Scientist: The target is a cupin domain-containing protein from Lentzea, and the site is a surface made mostly of its strands. The binder is a 63-residue minibinder.

Target sequence: MRGDVVVSPTGEEIVLVDVGQRVLYDDPVIRVWEVQLEPGETHPWHLHHNPYVVLSIDGSEGRMDWLDGREPRFISEHRGGSVYRPVSPVHRLTNIGTSFYRNRLVELKDLGEHLPEPLDVRADDVSVRTVFDTTLDLEGPHVLAALDVEDVRLHPGGSFEFDGEWFVVELAYLFR

Starting binder: MEPYLKHNVSYDDANMRYHARLRLYKGGEVYSVEASAPSSSVSSSELIELLKDELRERGLLPR

Structure prediction before any mutation:
């Protein structure tokens, strides 16, 4: 968590930051962050207490470093891409590409901070689609996140009119 | 009802692999394809495109 102190393998004390840079939405079920990195910029060491979904709006090349010294992960993200991730060890993310990196990071509170231990779900319990200028009648809770404007919410289900391009994230674990 | 797709992509940090599933909702049926691949060889978006190609080979998506 932000403000927690961890010790690196070389004995350095490291103060963790938040998993994102700015909170866009927060309720009992989810917390959604903005993450933005210019080329060469690093989001410092942080720890995910919740499983999460990354919804990519502006893609770039990334390097993820691990505090425990394991091999870096290299990522390539594209607009409209998404990845579900369980909780993982302390890491940091550097934009090693030449383009601006931007995502929405969706924390799933009922799979993490509301439990004694985090629960990893099956891949099909968190499903993603993108939609454009349409109306849908959604079954069950969905995270709705616009790509081109700052508009994010948890929708409990029912009709919603999408103006522009949106991520539609089904949280099926909430009604199983 | 018009066909649509849902996808699930997860990342296995310990093995540095993507796991992906693509579901096609068409004609009242659900068709599912899935794959896993090292993150060093594909992006998450590329893995989803490979799964779409599998549905195309089965005649379920237009070419």
């Amino acid at each position: 968590m932000r403000g927690d102190v961890v010790v690196s393998p070389t004995g350095e004390e490291i103060v963790l930051v938040d998993v994102g840079q700015r909170v866009l939405y927060d309720d009992p079920v989810i917390r959604v962050w903005e993450v933005q990195l210019e080329p060469g910029e690093t989001h410092p060491w942080h720890l995910h207490h919740n499983p999460y979904v990354v919804l990519s709006i502006d893609g770039s090349e990334g390097r993820m470093d691990w505090l425990d010294g394991r091999e870096p992960r290299f990522i390539s993200e594209h607009r409209g891409g998404s990845v579900y991730r369980p909780v993982s060890p302390v890491h940091r993310l550097t934009n090693i590409g030449t383009s601006f990196y931007r995502n929405r990071l969706v924390e799933l509170k009922d799979l993490g901070e509301h439990l004694p231990e985090p629960l990893d779900v099956r891949a099909d319990d968190v499903s993603v689609r993108t939609v454009f200028d349409t109306t849908l009648d959604l079954e069950g809770p969905h995270v709705l996140a616009a790509l081109d404007v700052e508009d994010v919410r948890l929708h409990p289900g029912g009709s919603f009119e999408f103006d522009g391009e949106w991520f539609v994230v089904e949280l099926a674990y909430l009604f199983r | 009802m018009e066909p649509y797709l849902k996808h699930n992509v997860s990342y296995d940090d310990a093995n540095m692999r993507y796991h992906a599933r693509l579901r096609l909702y068409k004609g009242g049926e659900v068709y599912s394809v899935e794959a896993s691949a090292p993150s060093s060889s594909v992006s998450s978006s590329e893995l989803i495109e490979l799964l779409k190609d599998e549905l195309r080979e089965r005649g379920l998506l237009p070419r």

How do they meet?

Colleague: The binder's first strand pairs with the backbone of target V128 and Y84. Every structure and outcome here is computed, with no affinity measurements behind it.

Scientist: How is predicted binding affected by D13->Y in the binder?

Colleague: Very negatively. This loop aspartate rests against target W66 and forms a salt bridge with target R85. Tyrosine removes the charge and adds bulk, which may be why the variant has no reliable placement.

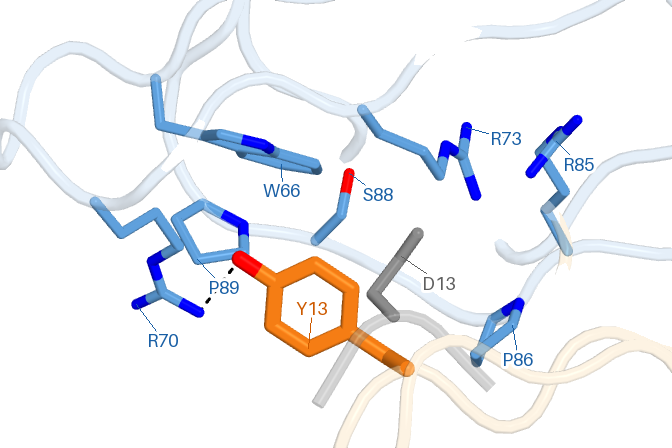
D13->Y near target W66, R73 and R85, with the old side chain gray, the new one orange and target residues blue. Throughout, dashed lines are the polar contacts of just the one model drawn; the text goes by what most predictions agree on, which may be fewer bonds.

Scientist: With M1->R, N8->S, V9->S and A37->S, would the complex be more or less stable?

Colleague: Much less stable, as predicted, with no convincing bound arrangement. On the first strand, N8 hydrogen-bonds to target A123, V126 and S127, and V9 lies against target V83. Serine has less reach and less nonpolar surface, so I suspect these swaps; the other two positions lack steady contacts.

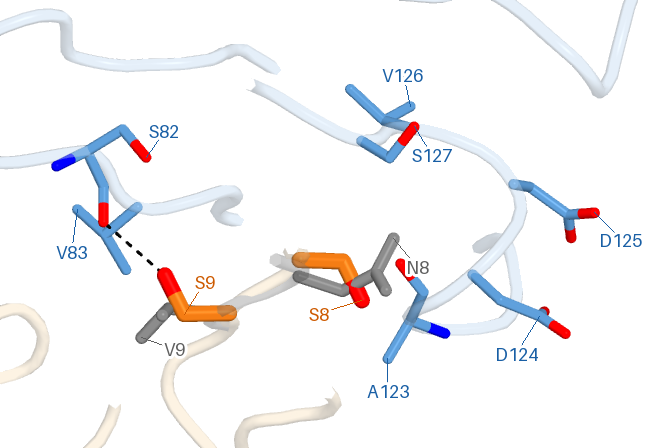
N8->S and V9->S near target V83, A123, V126 and S127.

Scientist: Describe the change in predicted affinity from Y11->R and Y18->K.

Colleague: It falls sharply, and the binder's position becomes uncertain. Y11 on the first strand leans on target R73 and R85, while Y18 on the second hydrogen-bonds to that R73. Positive replacements probably repel these arginines.

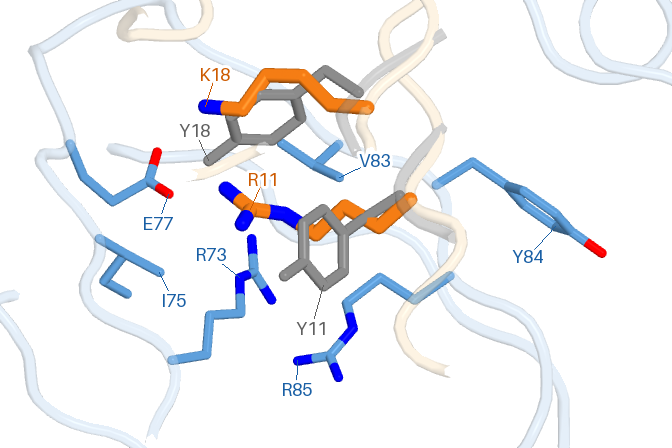
Y11->R and Y18->K overlaid on the earlier pose, near target R73 and R85.

Scientist: Are H7->S and H19->Y predicted to strengthen or weaken binding?

Colleague: To strengthen it greatly, so this becomes the working design. Position 7 loses its hydrogen bond to target S82 but keeps its pairing with target V128, and serine adds a bond to that backbone. Y19, on the second strand, only grazes target D124. Binder N8 trades target A123 for D124, while binder R23 loses its salt bridge there. A small residue may ease strand pairing, though neither swap is tested alone.

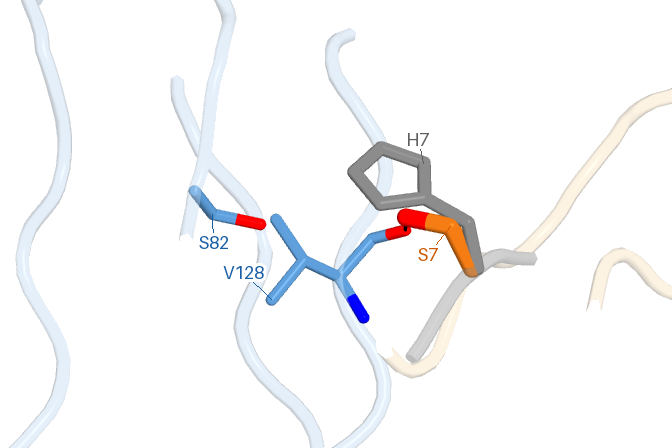
H7->S near target S82 and V128.

Scientist: Characterise the predicted outcome of Y18->W.

Colleague: Badly impaired binding relative to the working design. Tryptophan still contacts target V83 but loses the hydrogen bond to target R73. Apparently the larger ring is no substitute for tyrosine's shape and hydroxyl.

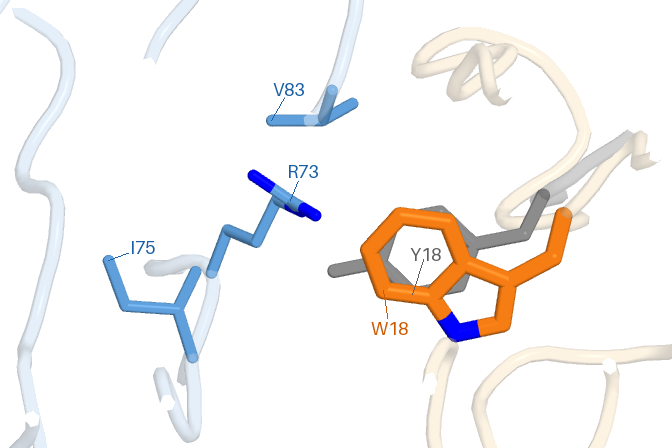
Y18->W near target R73, I75 and V83.

Scientist: How do N8->Q, Y11->F, Y19->L and S44->A affect predicted binding?

Colleague: Negatively. The longer Q8 keeps its hydrogen bond to target D124 but loses those to V126 and S127, a plausible cause. F11 preserves tyrosine's contacts, L19 has no steady partner, and A44 in the helix only brushes the target.

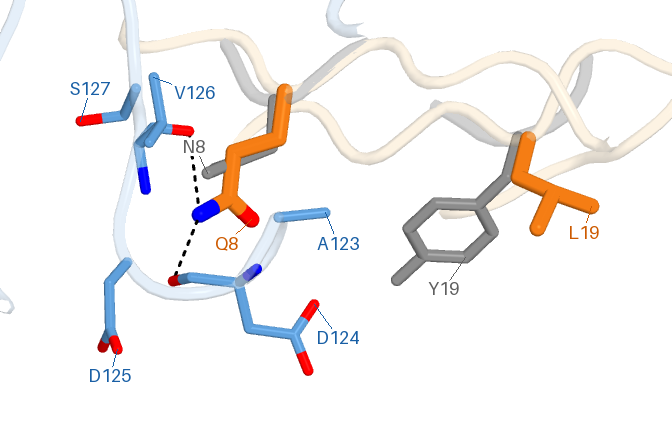
N8->Q and Y19->L near target D124, V126 and S127.

Scientist: Would L5->Q make the modelled complex more or less stable?

Colleague: Far less stable. Either side chain at this first-strand position hardly reaches target V128 and R129. Binder N8 shifts back from target D124 to A123, but the contacts don't explain so large a drop.

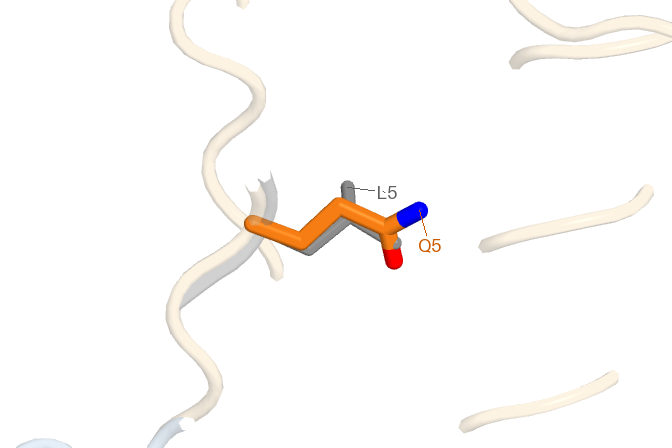
L5->Q, with no target residue close enough to draw.

Scientist: What happens to predicted affinity with I48->V?

Colleague: It rises, and the swap joins the working design. Neither residue at this helix position steadily contacts the target, so the smaller side chain presumably acts indirectly. Binder D13 gains a salt bridge to target R73 as binder Y18 loses its bond there, and binder R23 gains a hydrogen bond to target S127.

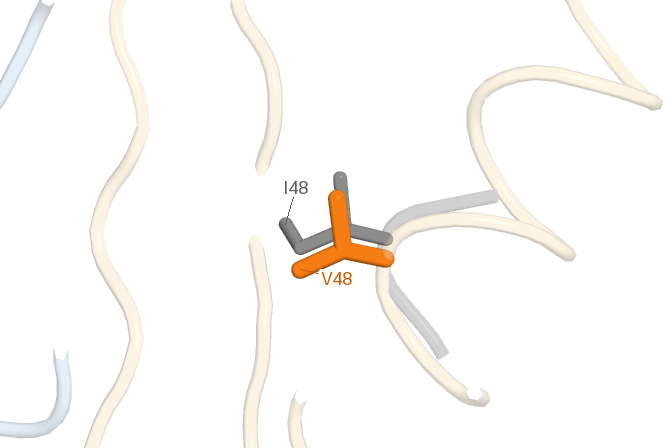
I48->V, with no target residue close enough to draw.

Scientist: Are S10->E and Y11->R expected to strengthen or weaken binding?

Colleague: To weaken it. The binder sits differently, with E10 losing serine's contact with target Y84. R11 meets target E61, giving up tyrosine's hold on target R73 and Y84. Again, a positive residue may be unwelcome beside that arginine.

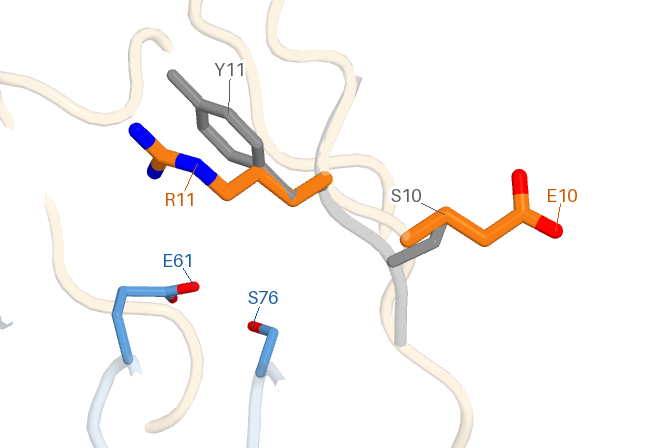
S10->E and Y11->R near target E61 and S76, with the old binder overlaid on the new pose.

Scientist: Characterise the computed outcome of L5->T and S45->A.

Colleague: Severely impaired binding. Alanine removes the helix's hydrogen bond from position 45 to target H78, while T5 stays peripheral. The binder shifts, and its N8 loses bonds to target D124 and S127. Either swap could be responsible.

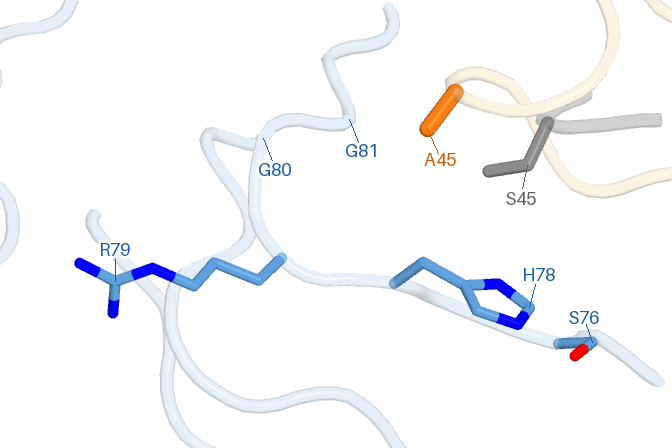
S45->A near target H78, R79, G80 and G81.

Scientist: How is predicted binding affected by N8->I, V9->S, A14->E and E34->S?

Colleague: Very negatively, and no dependable pose emerges. Isoleucine cannot make N8's side-chain hydrogen bonds, and serine offers little nonpolar surface to target V83. These look likelier causes than positions 14 and 34, which have no steady contacts to lose.

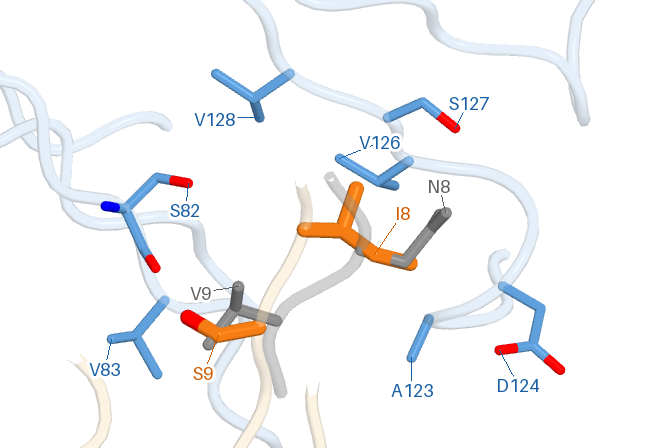
N8->I and V9->S overlaid on the earlier pose, near target V83, D124, V126 and S127.

Scientist: With E2->P, L5->I, A35->G and S45->H, is the modelled complex more or less stable?

Colleague: More stable, and all four enter the working design. H45 gives up serine's hydrogen bond, but its ring lies against both target H78 and G80. The other three make little or no contact. Binder V9 and Y11 gain contacts with target S82 and R85, respectively, although binder S10 and Y11 let go of target Y84. No single swap can take the credit.

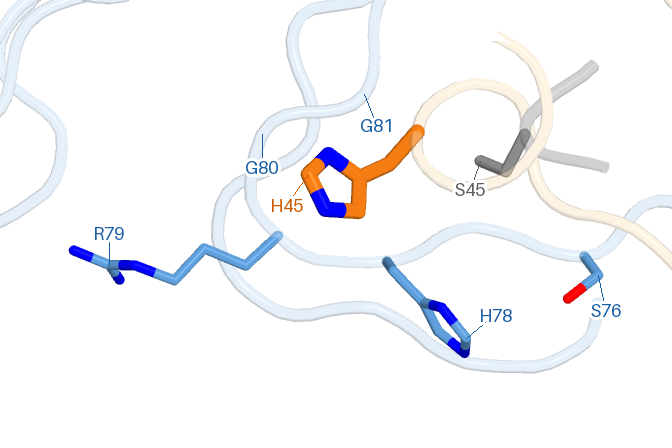
S45->H near target H78 and G80.

Scientist: Describe the change in predicted affinity from N8->S, Y18->E, Y19->H and H45->S.

Colleague: It falls steeply. Of asparagine's hydrogen bonds, S8 keeps only the one to target V126. Y18, which now engages target S76, E77 and V83, gives way to a glutamate paired with target R73. S45 bonds to target H78 without the ring's packing, and H19 has no steady partner. The lost contacts seem to outweigh the new salt bridge.

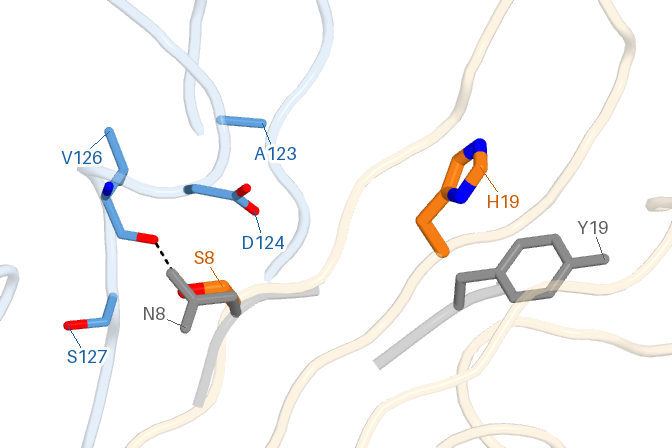
N8->S and Y19->H near target D124, V126 and S127.

Scientist: Are S7->E, Y18->E, Y19->H and E46->S predicted to strengthen or weaken binding?

Colleague: To weaken it. The pose shifts, and E18 again trades tyrosine's contacts for target R73. E7 still pairs with target V128 but lacks serine's extra bond, and helix position 46 loses touch with target H78. The cost may be shared.

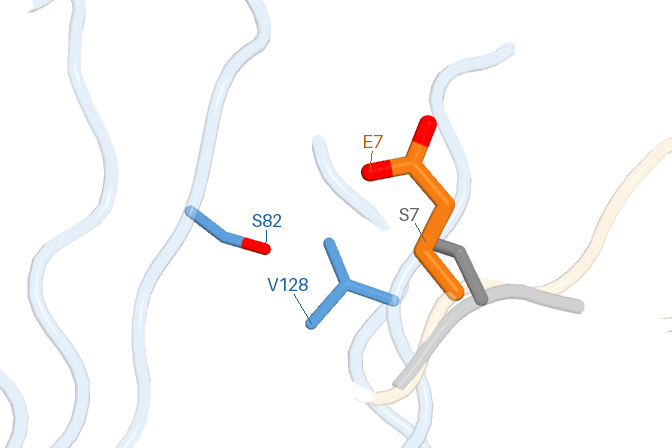
S7->E near target S82 and V128.

Scientist: Characterise the expected outcome of V9->H, Y18->H, S43->N and H45->L.

Colleague: Greatly impaired binding, with no trustworthy placement. Binder V9 and Y18 both cover target V83, while loop residue S43 and helix residue H45 hold target H78. Disturbing both patches together is probably too much.

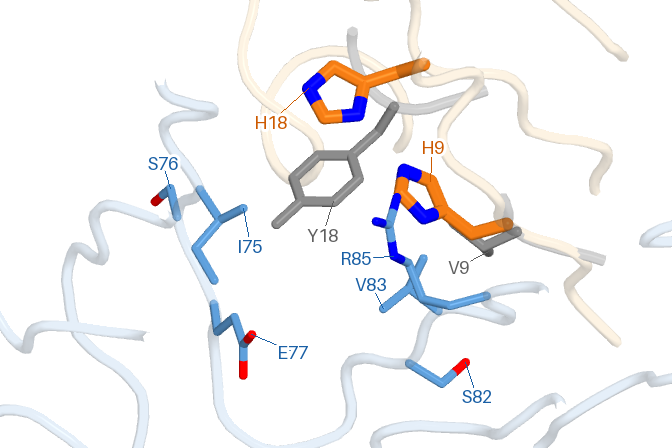
V9->H and Y18->H near target S76, E77, S82 and V83.

Scientist: How do Y4->F, K6->A, S39->L and S43->W affect predicted binding?

Colleague: Very negatively. F4 still rests on target R129, but A6 loses the salt bridge to target E170. In the binder's loop, L39 loses hydrogen bonds to target F74 and S76, and W43 loses one to target H78. Bulky groups may fit this close, polar contact poorly.

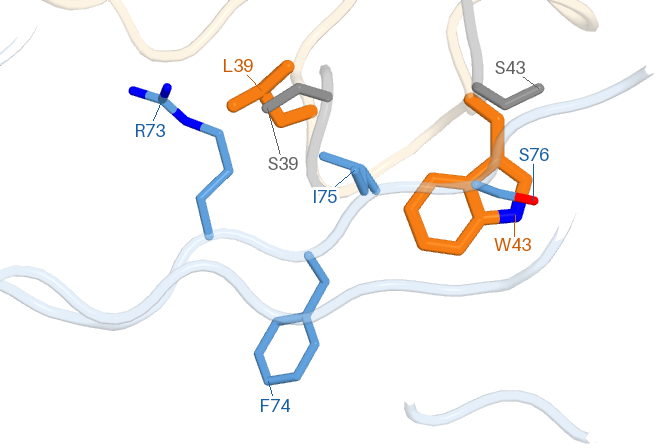
S39->L and S43->W near target F74, I75 and S76, with the old binder overlaid on the new pose.

Scientist: Would Y4->E and S7->A make the predicted complex more or less stable?

Colleague: About equally stable, so the working design stays. E4 adds a salt bridge to target R129, while A7 keeps the pairing with target V128 but loses the hydroxyl's bond. The effects may cancel, or both may be small.

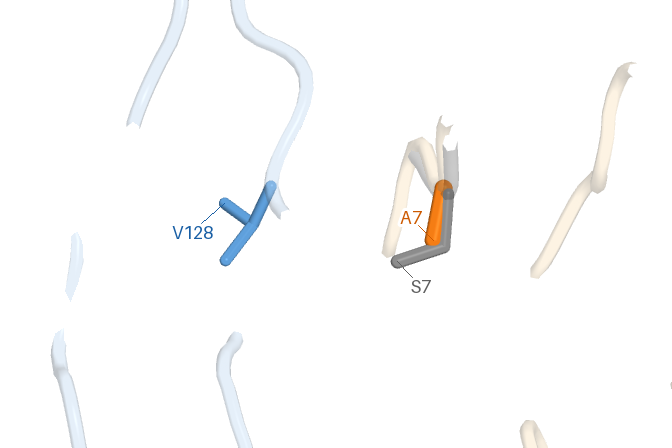
S7->A near target V128.

Scientist: What happens to predicted affinity with K6->N, S7->M, D13->W and S39->H?

Colleague: It drops a long way, and the binder cannot be placed with confidence. The swaps remove the charges pairing K6 with target E170 and D13 with target R70 and R73, and enlarge two serines that bond to the target's backbone. Any of these could contribute.

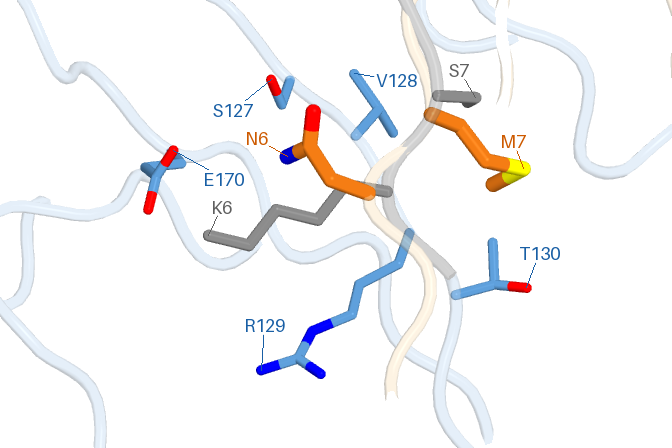
K6->N and S7->M overlaid on the earlier pose, near target S127, V128 and E170.

Scientist: Which design is best overall?

Colleague: The one carrying E2->P, L5->I, H7->S, H19->Y, A35->G, S45->H and I48->V. It is predicted to bind far better than the start, with a confidently modelled interface.

Final binder: MPPYIKSNVSYDDANMRYYARLRLYKGGEVYSVEGSAPSSSVSSHELVELLKDELRERGLLPR

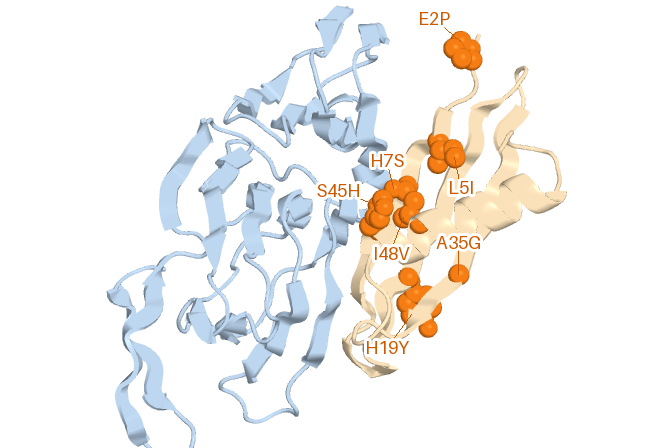
The final complex, with the target pale blue, the binder pale orange and changed side chains as orange spheres.

Scientist: What does this target want from a binder?

Colleague: The predictions favor a first strand paired with target V128 and Y84. Along it, they favor a small residue at binder position 7, asparagine at 8 for target D124, V126 and S127, and valine at 9 against target V83. Binder K6 and D13 complement target E170 and the R70 and R73 pair, supported by an aromatic ring at 11 and tyrosine at 18. Serines at binder 39 and 43 and histidine at 45 suit the target stretch from F74 to G80. Much of this is inferred from grouped swaps.

The predictions disfavor arginine at binder 11, aromatic residues at 13, polar replacements at 9 and bulk in place of those loop serines. Positions with little contact matter too: they favor valine over isoleucine at 48, and keeping position 5 hydrophobic.